Biochemist: The starting design is an antibody Fv against Immunity protein 50 from Gammaproteobacteria, possibly just one domain of it.

Target: MWFSNAIRNEQIKYMFNNEFDIRNIEFTGYEFHHHSLVTFSFICKNIPSVYPKKWENKGFNSISLILSMASIHSFESRGRKVGFICSPKIDSTHNASSIEIIHSDFHLSCNADFLTIEGITPGIDIRWD

Starting Fv: VH: QVQLLESGAELARPGASVKLSCKASGYAFILFLMQWVRQRPGQGLEWIGAILPIYNEIRYSQKFKGKATLTADTSSSTASMQLSSLASEDSAVYYCARPAIGSEYWGQGTSVTVSS VL: DIQMTQSPSSLSASLGGKVTITCKANQDIKKLLAWYQHKPGKGPRLLIYYSSRLGSGISSRFSGSGSGRDYSFSISNLEPEDAATYYCLQKRSSSRTFGGGTKLEIK

Structure prediction before any mutation:
């Protein structure tokens, strides 16, 4: 599972019954912090069947997923358009992490020591598409 | 300008402990890995371990588990390594380093001498 | 820990010449390999990262190549200042490993 060795994976393990599907999610962008940490932002519109019970008290139709990678060894990005549906390829062990994002002519690859789940939060997406 | 200022030379007896420090300036200390490396006389470089301060994530070479203990103090931007149960083979020059993609900074080294 | 075998352990070469040093890993390290120069009394200096990319401010006389388990590093147009010990370092694992080093003497 892509999250099994990520830092701060407890929410997926205990509030999502150890399952969070990242196939066909929207990639909304990435941001570098001082050449050592990069964040990746996604919107998931396929709501998992198991989620935190407290989310039921407020309406939501989407999930924001923010990941980060730290101690970056390589980063390559080609293409400039974001806001597309993709299935990011994430590999993570205790000692190494990688992400690959491909869509049309966009290609991003990152290798780093660490992968962190920075946040999983409910939201209401009112955009067309 | 990035600078890594290492603590001064240490003279210790077998069985003792020493704590080496590496004070960082000129960059966002919490966001970068800090690694430790040593060189024994007449030997090559040995990678000891590293700490990522933002998450307090620590990695050790298998050889140095139990010998080295890494910490970081974000309020003073200082990384530290404690070496325990010192023996003659621990006599070496010890370096701290901040790796980054394409640009790395290294301290000048701290000499540790363990004498009987 | 990933094992790195560096060869040769020492070599001697003439000014203006070229030398090549190799490192072999015991598993695929996916080009996550760096090369360092180390002189007595100074900290190591990064020369090459990601198998073949020059570090910031490093002369193009230094070069690297390789993939998988097998990596090479070369210095062309040797200068007196190139006398040093050179090391590879695998960065595939967060528990990194140096090669054994190569001492280069300039005649």
């Amino acid at each position: 599972m892509w999250f099994s060795n990520a830092i701060r994976n407890e929410q997926i393990k205990y509030m999502f019954n150890n399952e969070f599907d990242i196939r066909n999610i929207e990639f909304t962008g990435y941001e570098f912090h001082h050449h050592s940490l990069v964040t990746f932002s996604f919107i998931c519109k396929n709501i998992p069947s198991v989620y935190p019970k407290k989310w039921e008290n407020k309406g939501f139709n989407s999930i924001s997923l923010i990941l980060s990678m730290a101690s970056i060894h390589s980063f390559e990005s080609r293409g400039r358009k974001v806001g597309f549906i993709c299935s990011p390829k994430i590999d993570s062990t205790h000692n190494a992490s990688s992400i690959e994002i491909i869509h049309s002519d966009f290609h991003l690859s990152c290798n780093a020591d660490f992968l962190t789940i920075e946040g999983i939060t409910p939201g209401i997406d009112i955009r067309w598409d | 300008q990035v600078q890594l200022l290492e603590s001064g030379a240490e003279l210790a007896r077998p069985g003792a402990s020493v704590k080496l420090s590496c004070k960082a300036s000129g960059y966002a200390f919490i966001l970068f890995l800090m690694q430790w490396v040593r060189q024994r006389p007449g030997q090559g470089l040995e990678w000891i371990g590293a700490i990522l301060p933002i998450y307090n994530e620590i990695r050790y070479s298998q050889k140095f588990k139990g010998k080295a203990t890494l910490t970081a103090d974000t309020s003073s931007s200082t990384a530290s390594m404690q070496l325990s149960s010192l023996a003659s083979e621990d006599s070496a020059v010890y370096y701290c380093a901040r790796p980054a993609i394409g640009s790395e900074y290294w301290g000048q080294g701290t000499s540790v001498t363990v004498s009987s | 820990d990933i094992q790195m075998t560096q060869s040769p352990s020492s070599l001697s070469a003439s000014l203006g010449g070229k030398v090549t040093i190799t490192c072999k890993a015991n598993q695929d390290i996916k080009k996550l390999l760096a090369w360092y120069q180390h002189k007595p009394g100074k900290g190591p200096r990064l020369l090459i990262y990601y198998s073949s990319r020059l570090g910031s401010g490093i002369s193009s006389r230094f070069s690297g190549s390789g993939s998988g388990r097998d990596y090479s590093f070369s210095i062309s147009n040797l200068e007196p200042e190139d006398a040093a010990t050179y090391y590879c370092l695998q960065k595939r694992s967060s528990s990194r490993t140096f090669g054994g080093g190569t001492k280069l003497e300039i005649k």

With each chain numbered sequentially, how does it sit?

Structural biologist: The heavy-chain loops cover target Ile7, His34, Ser36 and Phe114. The light-chain loops reach target His73, Glu76, Asn95 and Asp113, largely through polar contacts. Every structure and outcome here is a prediction from a modelled interface, not a measurement.

Biochemist: What does heavy-chain R59S with light-chain S93I do? Arg59 hydrogen-bonds to the backbone of target His94 and lies against Phe114, while Ser93 grazes Asn95 and Asp113.

Structural biologist: It is predicted to be very harmful, leaving no reliable pose. Serine probably cannot span the distance arginine covers, though the isoleucine may contribute.

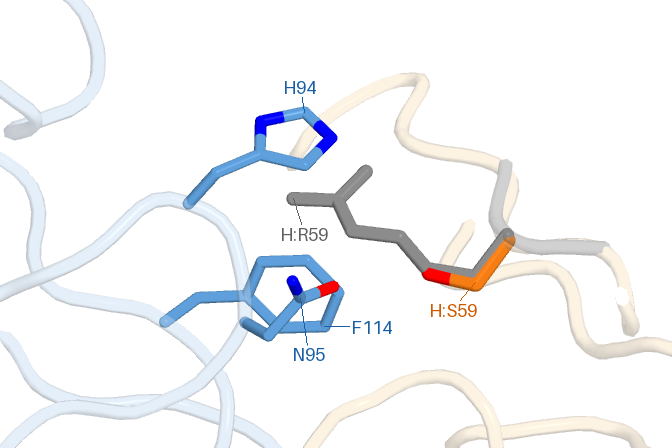
Heavy-chain R59S overlaid on the earlier pose near target His94 and Phe114, with the old side chain gray, the new orange and target residues blue. Here and below, any dashes link polar atoms that lie close in one sampled model; a bond that most other predictions lack is treated as absent in the text.

Biochemist: And light-chain S94G/R96P? Ser94 hydrogen-bonds to target Asn95, and Arg96 bonds to His73 and forms a salt bridge with Asp113.

Structural biologist: The modelled interface deteriorates sharply, and the antibody's placement becomes uncertain. Neither new side chain can hydrogen-bond, and both may reshape the loop.

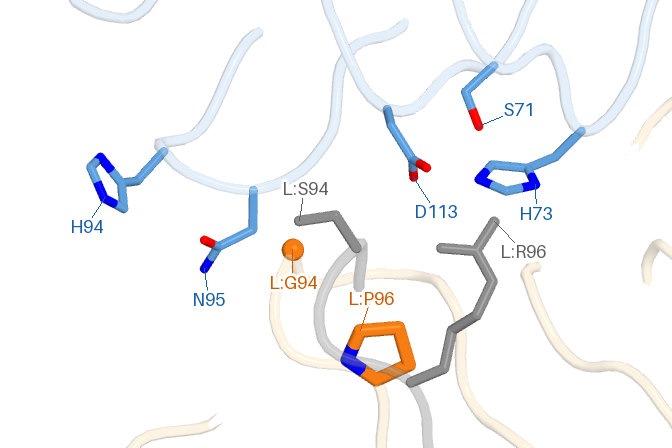
Light-chain S94G/R96P near target His73, Asn95 and Asp113.

Biochemist: In light-chain Y50L/R92T, Tyr50 rests on target Ser74, and Arg92 brushes Asn95 and Ala96.

Structural biologist: That mutant is far inferior by the score, with no dependable binding mode. Losing the flat ring or the positive charge could be responsible.

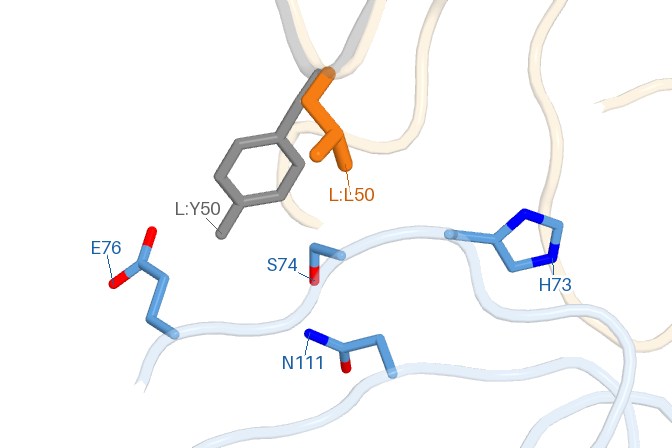
Light-chain Y50L overlaid on the earlier pose near target His73, Ser74 and Glu76.

Biochemist: What about light-chain K91H/S94H? Lys91 lies against target His73 and bonds to it through its backbone; Ser94 holds Asn95.

Structural biologist: The pair is predicted to be severely harmful, and no convincing complex emerges. Rigid rings may fit poorly where the loop backbone approaches the target so closely.

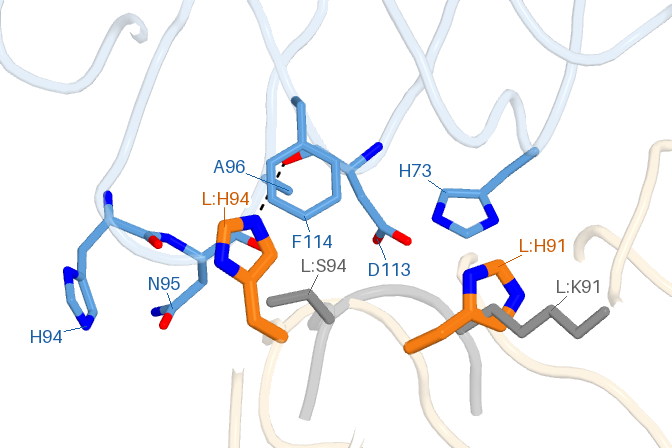
Light-chain K91H/S94H near target His73, Asn95 and Asp113.

Biochemist: Take light-chain R92K/S95E. Both original residues skim target Asn95, and Arg92 also skims Ala96.

Structural biologist: The modelled interface improves, making this the best design so far. Both new residues remain peripheral, while heavy-chain Ile101 shifts from target Ser74 to Ile72. These contacts don't explain the gain.

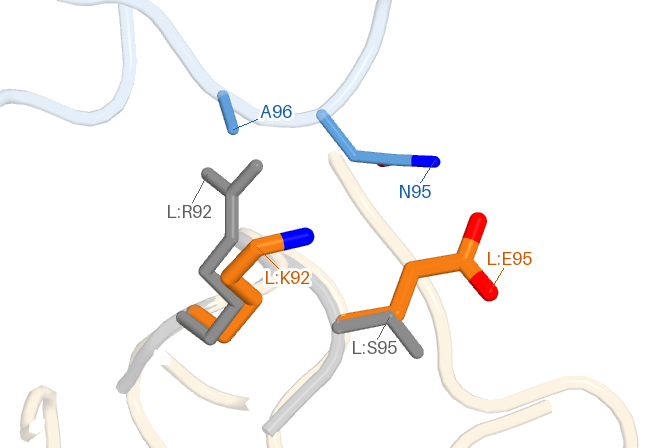
Light-chain R92K/S95E near target Asn95 and Ala96.

Biochemist: On that background, what of heavy-chain L31I/Y55F? Leu31 touches target His34, and its backbone bonds to Ser36. Tyr55 rests against Ile7, Arg8 and Thr116 and hydrogen-bonds to Ser68 and Glu118.

Structural biologist: It is inferior by the score. Ile31 keeps its contacts and adds target His33; heavy-chain Leu33 picks up Ser71, and Ala28 loses His34. Phe55 preserves the packing but lacks the hydroxyl that bonds to Ser68 and Glu118, the likeliest cost.

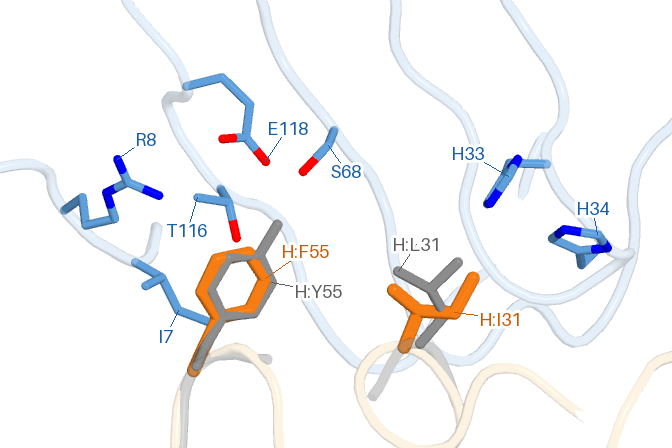
Heavy-chain L31I/Y55F near target His33, His34, Ser68 and Glu118.

Biochemist: How does heavy-chain F32W with light-chain K92E fare? Phe32 contacts target His34 and Ser36, and Lys92 just reaches Asn95 and Ala96.

Structural biologist: The modelled interface deteriorates greatly. Yet Trp32 adds target His35, heavy-chain Leu33 gains Ser71, and Glu92 stays marginal. The contacts offer no explanation; extra bulk or reversed charge might be responsible.

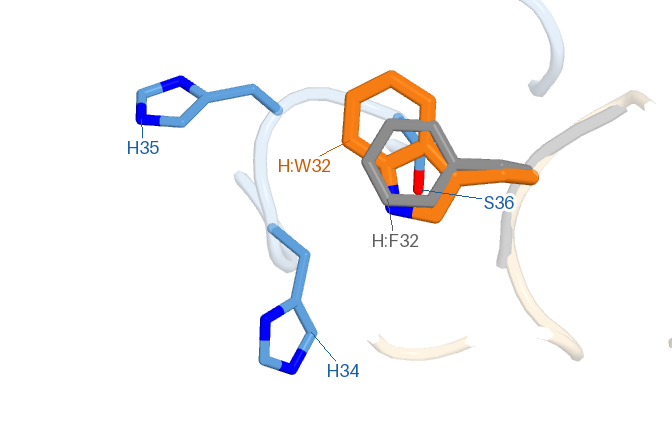
Heavy-chain F32W near target His34, His35 and Ser36.

Biochemist: Consider heavy-chain Y55W with light-chain R96W. Tyr55 bonds to target Ser68 and Glu118, and Arg96 pairs with Asp113.

Structural biologist: Together they are predicted to be very harmful, and the pose is no longer trustworthy. Tryptophan is bulky and probably cannot reproduce either residue's polar geometry.

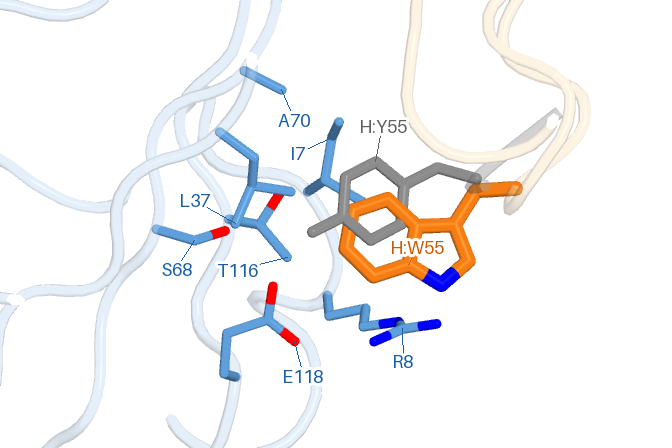
Heavy-chain Y55W overlaid on the earlier pose near target Ile7, Ser68 and Glu118.

Biochemist: And heavy-chain L31H with light-chain R96Y? Leu31 meets target His34 and Ser36, and Arg96 has that salt bridge to Asp113.

Structural biologist: This mutant is superior by the score and becomes the best design so far. His31 keeps leucine's contacts. Tyr96 hydrogen-bonds to target Ser71 and Asp113 and lies against His73, while heavy-chain Ile101 regains Ser74. A ring with a polar tip plausibly outweighs the salt bridge, although His31 may share the credit.

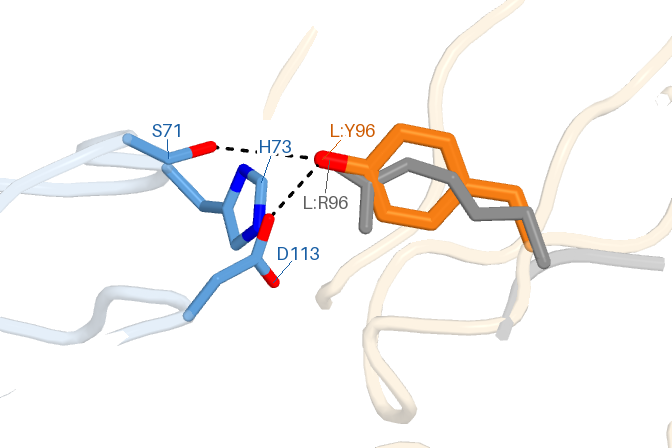
Light-chain R96Y near target Ser71, His73 and Asp113.

Biochemist: From there, what does heavy-chain Y55F with light-chain S94G do? Tyr55 bonds to target Ser68 and Glu118, and Ser94 to Asn95.

Structural biologist: The modelled interface deteriorates badly. Phe55 retains only target Ile7 and Thr116, and Gly94 only its backbone-to-backbone bond with Asn95. Light-chain Lys91 loses its bond to His73, Tyr96 switches its Ser71 bond to His73, and heavy-chain Arg59 gains one to Asn95. Removing both hydroxyls seems to unsettle the wider network.

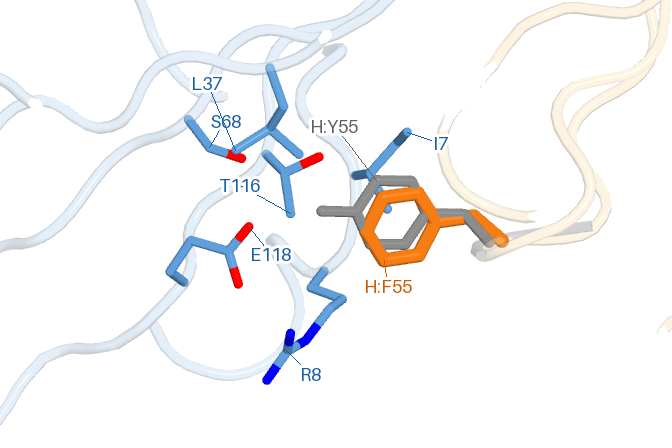
Heavy-chain Y55F near target Ile7, Ser68, Thr116 and Glu118.

Biochemist: In heavy-chain L52E/R59G, both original residues lie against target Phe114, and Arg59 also bonds to His94.

Structural biologist: By the score it is far inferior, without a credible pose. Placing a carboxylate beside that hydrophobic ring while removing arginine's cover is probably costly.

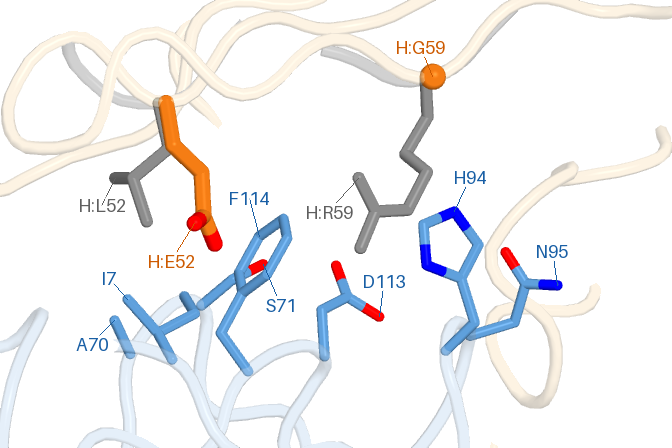
Heavy-chain L52E/R59G overlaid on the earlier pose near target His94, Asp113 and Phe114.

Biochemist: What about heavy-chain Y55F with light-chain Y49D? Tyr55 holds target Ser68 and Glu118, while Tyr49, in the framework, grazes His73.

Structural biologist: That is predicted to be strongly harmful, with no settled placement. The hydroxyl at 55 is missing again, and aspartate might disturb the framework supporting the loops.

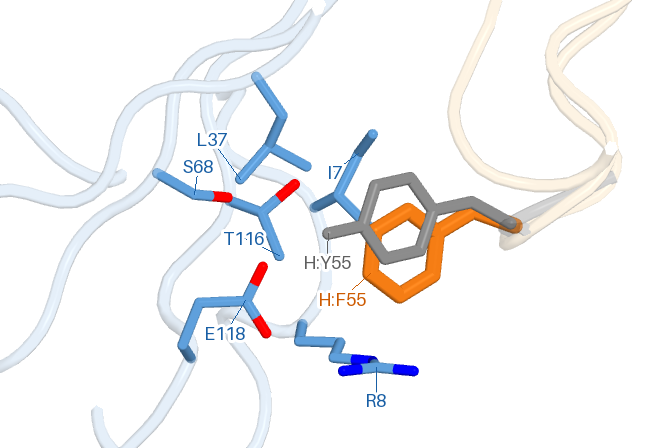
Heavy-chain Y55F overlaid on the earlier pose near target Arg8, Ser68 and Glu118.

Biochemist: Then heavy-chain R59Y with light-chain Y96G? Arg59 contacts target His94 and Phe114; Tyr96 contacts Ser71, His73 and Asp113.

Structural biologist: The modelled interface deteriorates drastically, and the docking is unresolved. Glycine presumably leaves a gap, and tyrosine may miss the backbone that arginine reaches.

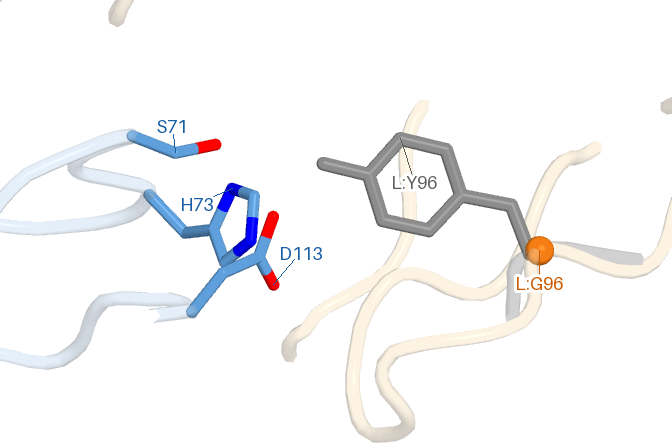
Light-chain Y96G overlaid on the earlier pose near target Ser71, His73 and Asp113.

Biochemist: How about heavy-chain Y55R/A100P? Tyr55 sits among target Ile7, Arg8, Thr116 and Glu118, while Ala100 makes no consistent contact.

Structural biologist: It is much inferior by the score and has no reliable orientation. Arginine could in principle pair with Glu118, but it lacks the ring and may repel Arg8. Proline could also distort its loop.

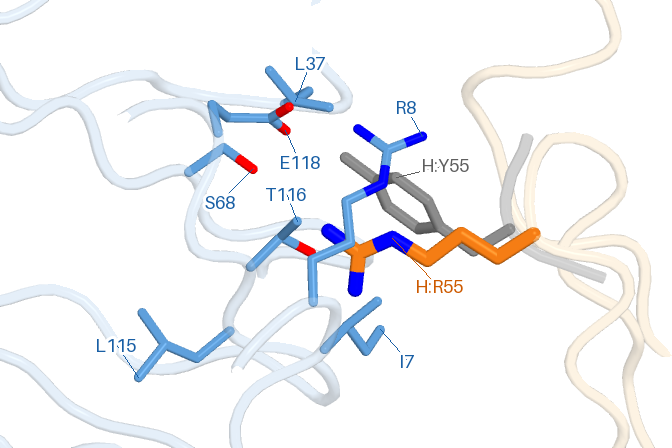
Heavy-chain Y55R overlaid on the earlier pose near target Ile7, Arg8 and Glu118.

Biochemist: And heavy-chain L52I/E57Q? Leu52 and Glu57 both touch target Phe114, and Glu57 also meets Ile7.

Structural biologist: The pair is predicted to be very harmful, yielding no dependable complex. The original contacts don't show why such conservative substitutions cost so much; altered branching or lost charge may matter.

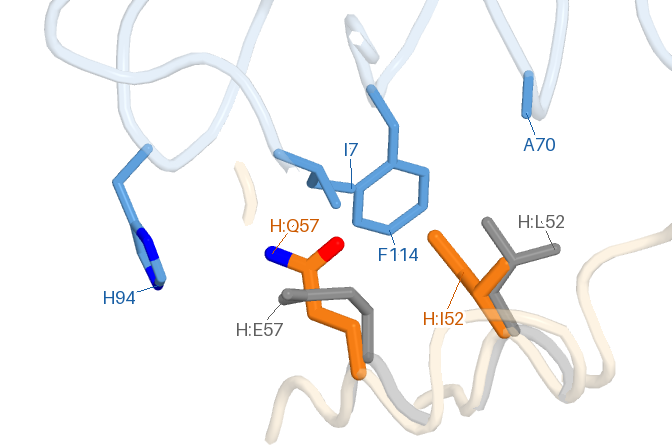
Heavy-chain L52I/E57Q overlaid on the earlier pose near target Ile7 and Phe114.

Biochemist: Which design comes out best overall?

Structural biologist: The one carrying heavy-chain L31H and light-chain R92K/S95E/R96Y. It is far superior to the start by the score, and its interface is predicted with confidence.

Final Fv: VH: QVQLLESGAELARPGASVKLSCKASGYAFIHFLMQWVRQRPGQGLEWIGAILPIYNEIRYSQKFKGKATLTADTSSSTASMQLSSLASEDSAVYYCARPAIGSEYWGQGTSVTVSS VL: DIQMTQSPSSLSASLGGKVTITCKANQDIKKLLAWYQHKPGKGPRLLIYYSSRLGSGISSRFSGSGSGRDYSFSISNLEPEDAATYYCLQKKSSEYTFGGGTKLEIK

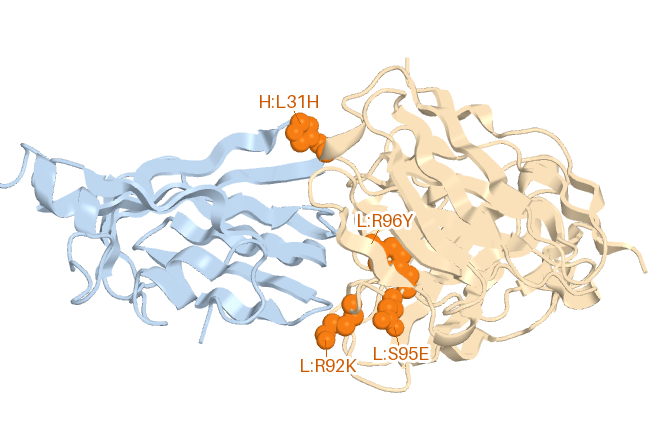
The final complex, with the target pale blue, the binder pale orange and side chains that differ from the start as orange spheres.

Biochemist: So what does this target want from a binder?

Structural biologist: Substitutions came in pairs, so individual preferences are inferences. The predictions favor rings that both pack and hydrogen-bond: heavy-chain Tyr55 for target Ser68 and Glu118, and light-chain Tyr96 for Ser71, His73 and Asp113. They favor covering target Phe114 with heavy-chain Leu33, Leu52, Glu57 and Arg59, with the arginine also reaching the His94 backbone.

Target His34 and Ser36 are met by heavy-chain His31 and Phe32. On the light-chain side, the favored design keeps small, polar Ser94 at target Asn95, Lys91 at His73, Tyr50 at Ser74 and Arg53 paired with Glu76, plus a positive residue at 92.

The predictions argue against removing the hydroxyls at heavy-chain 55 or light-chain 94, replacing heavy-chain Leu52 or Arg59, and putting tryptophan, glycine or proline at light-chain 96.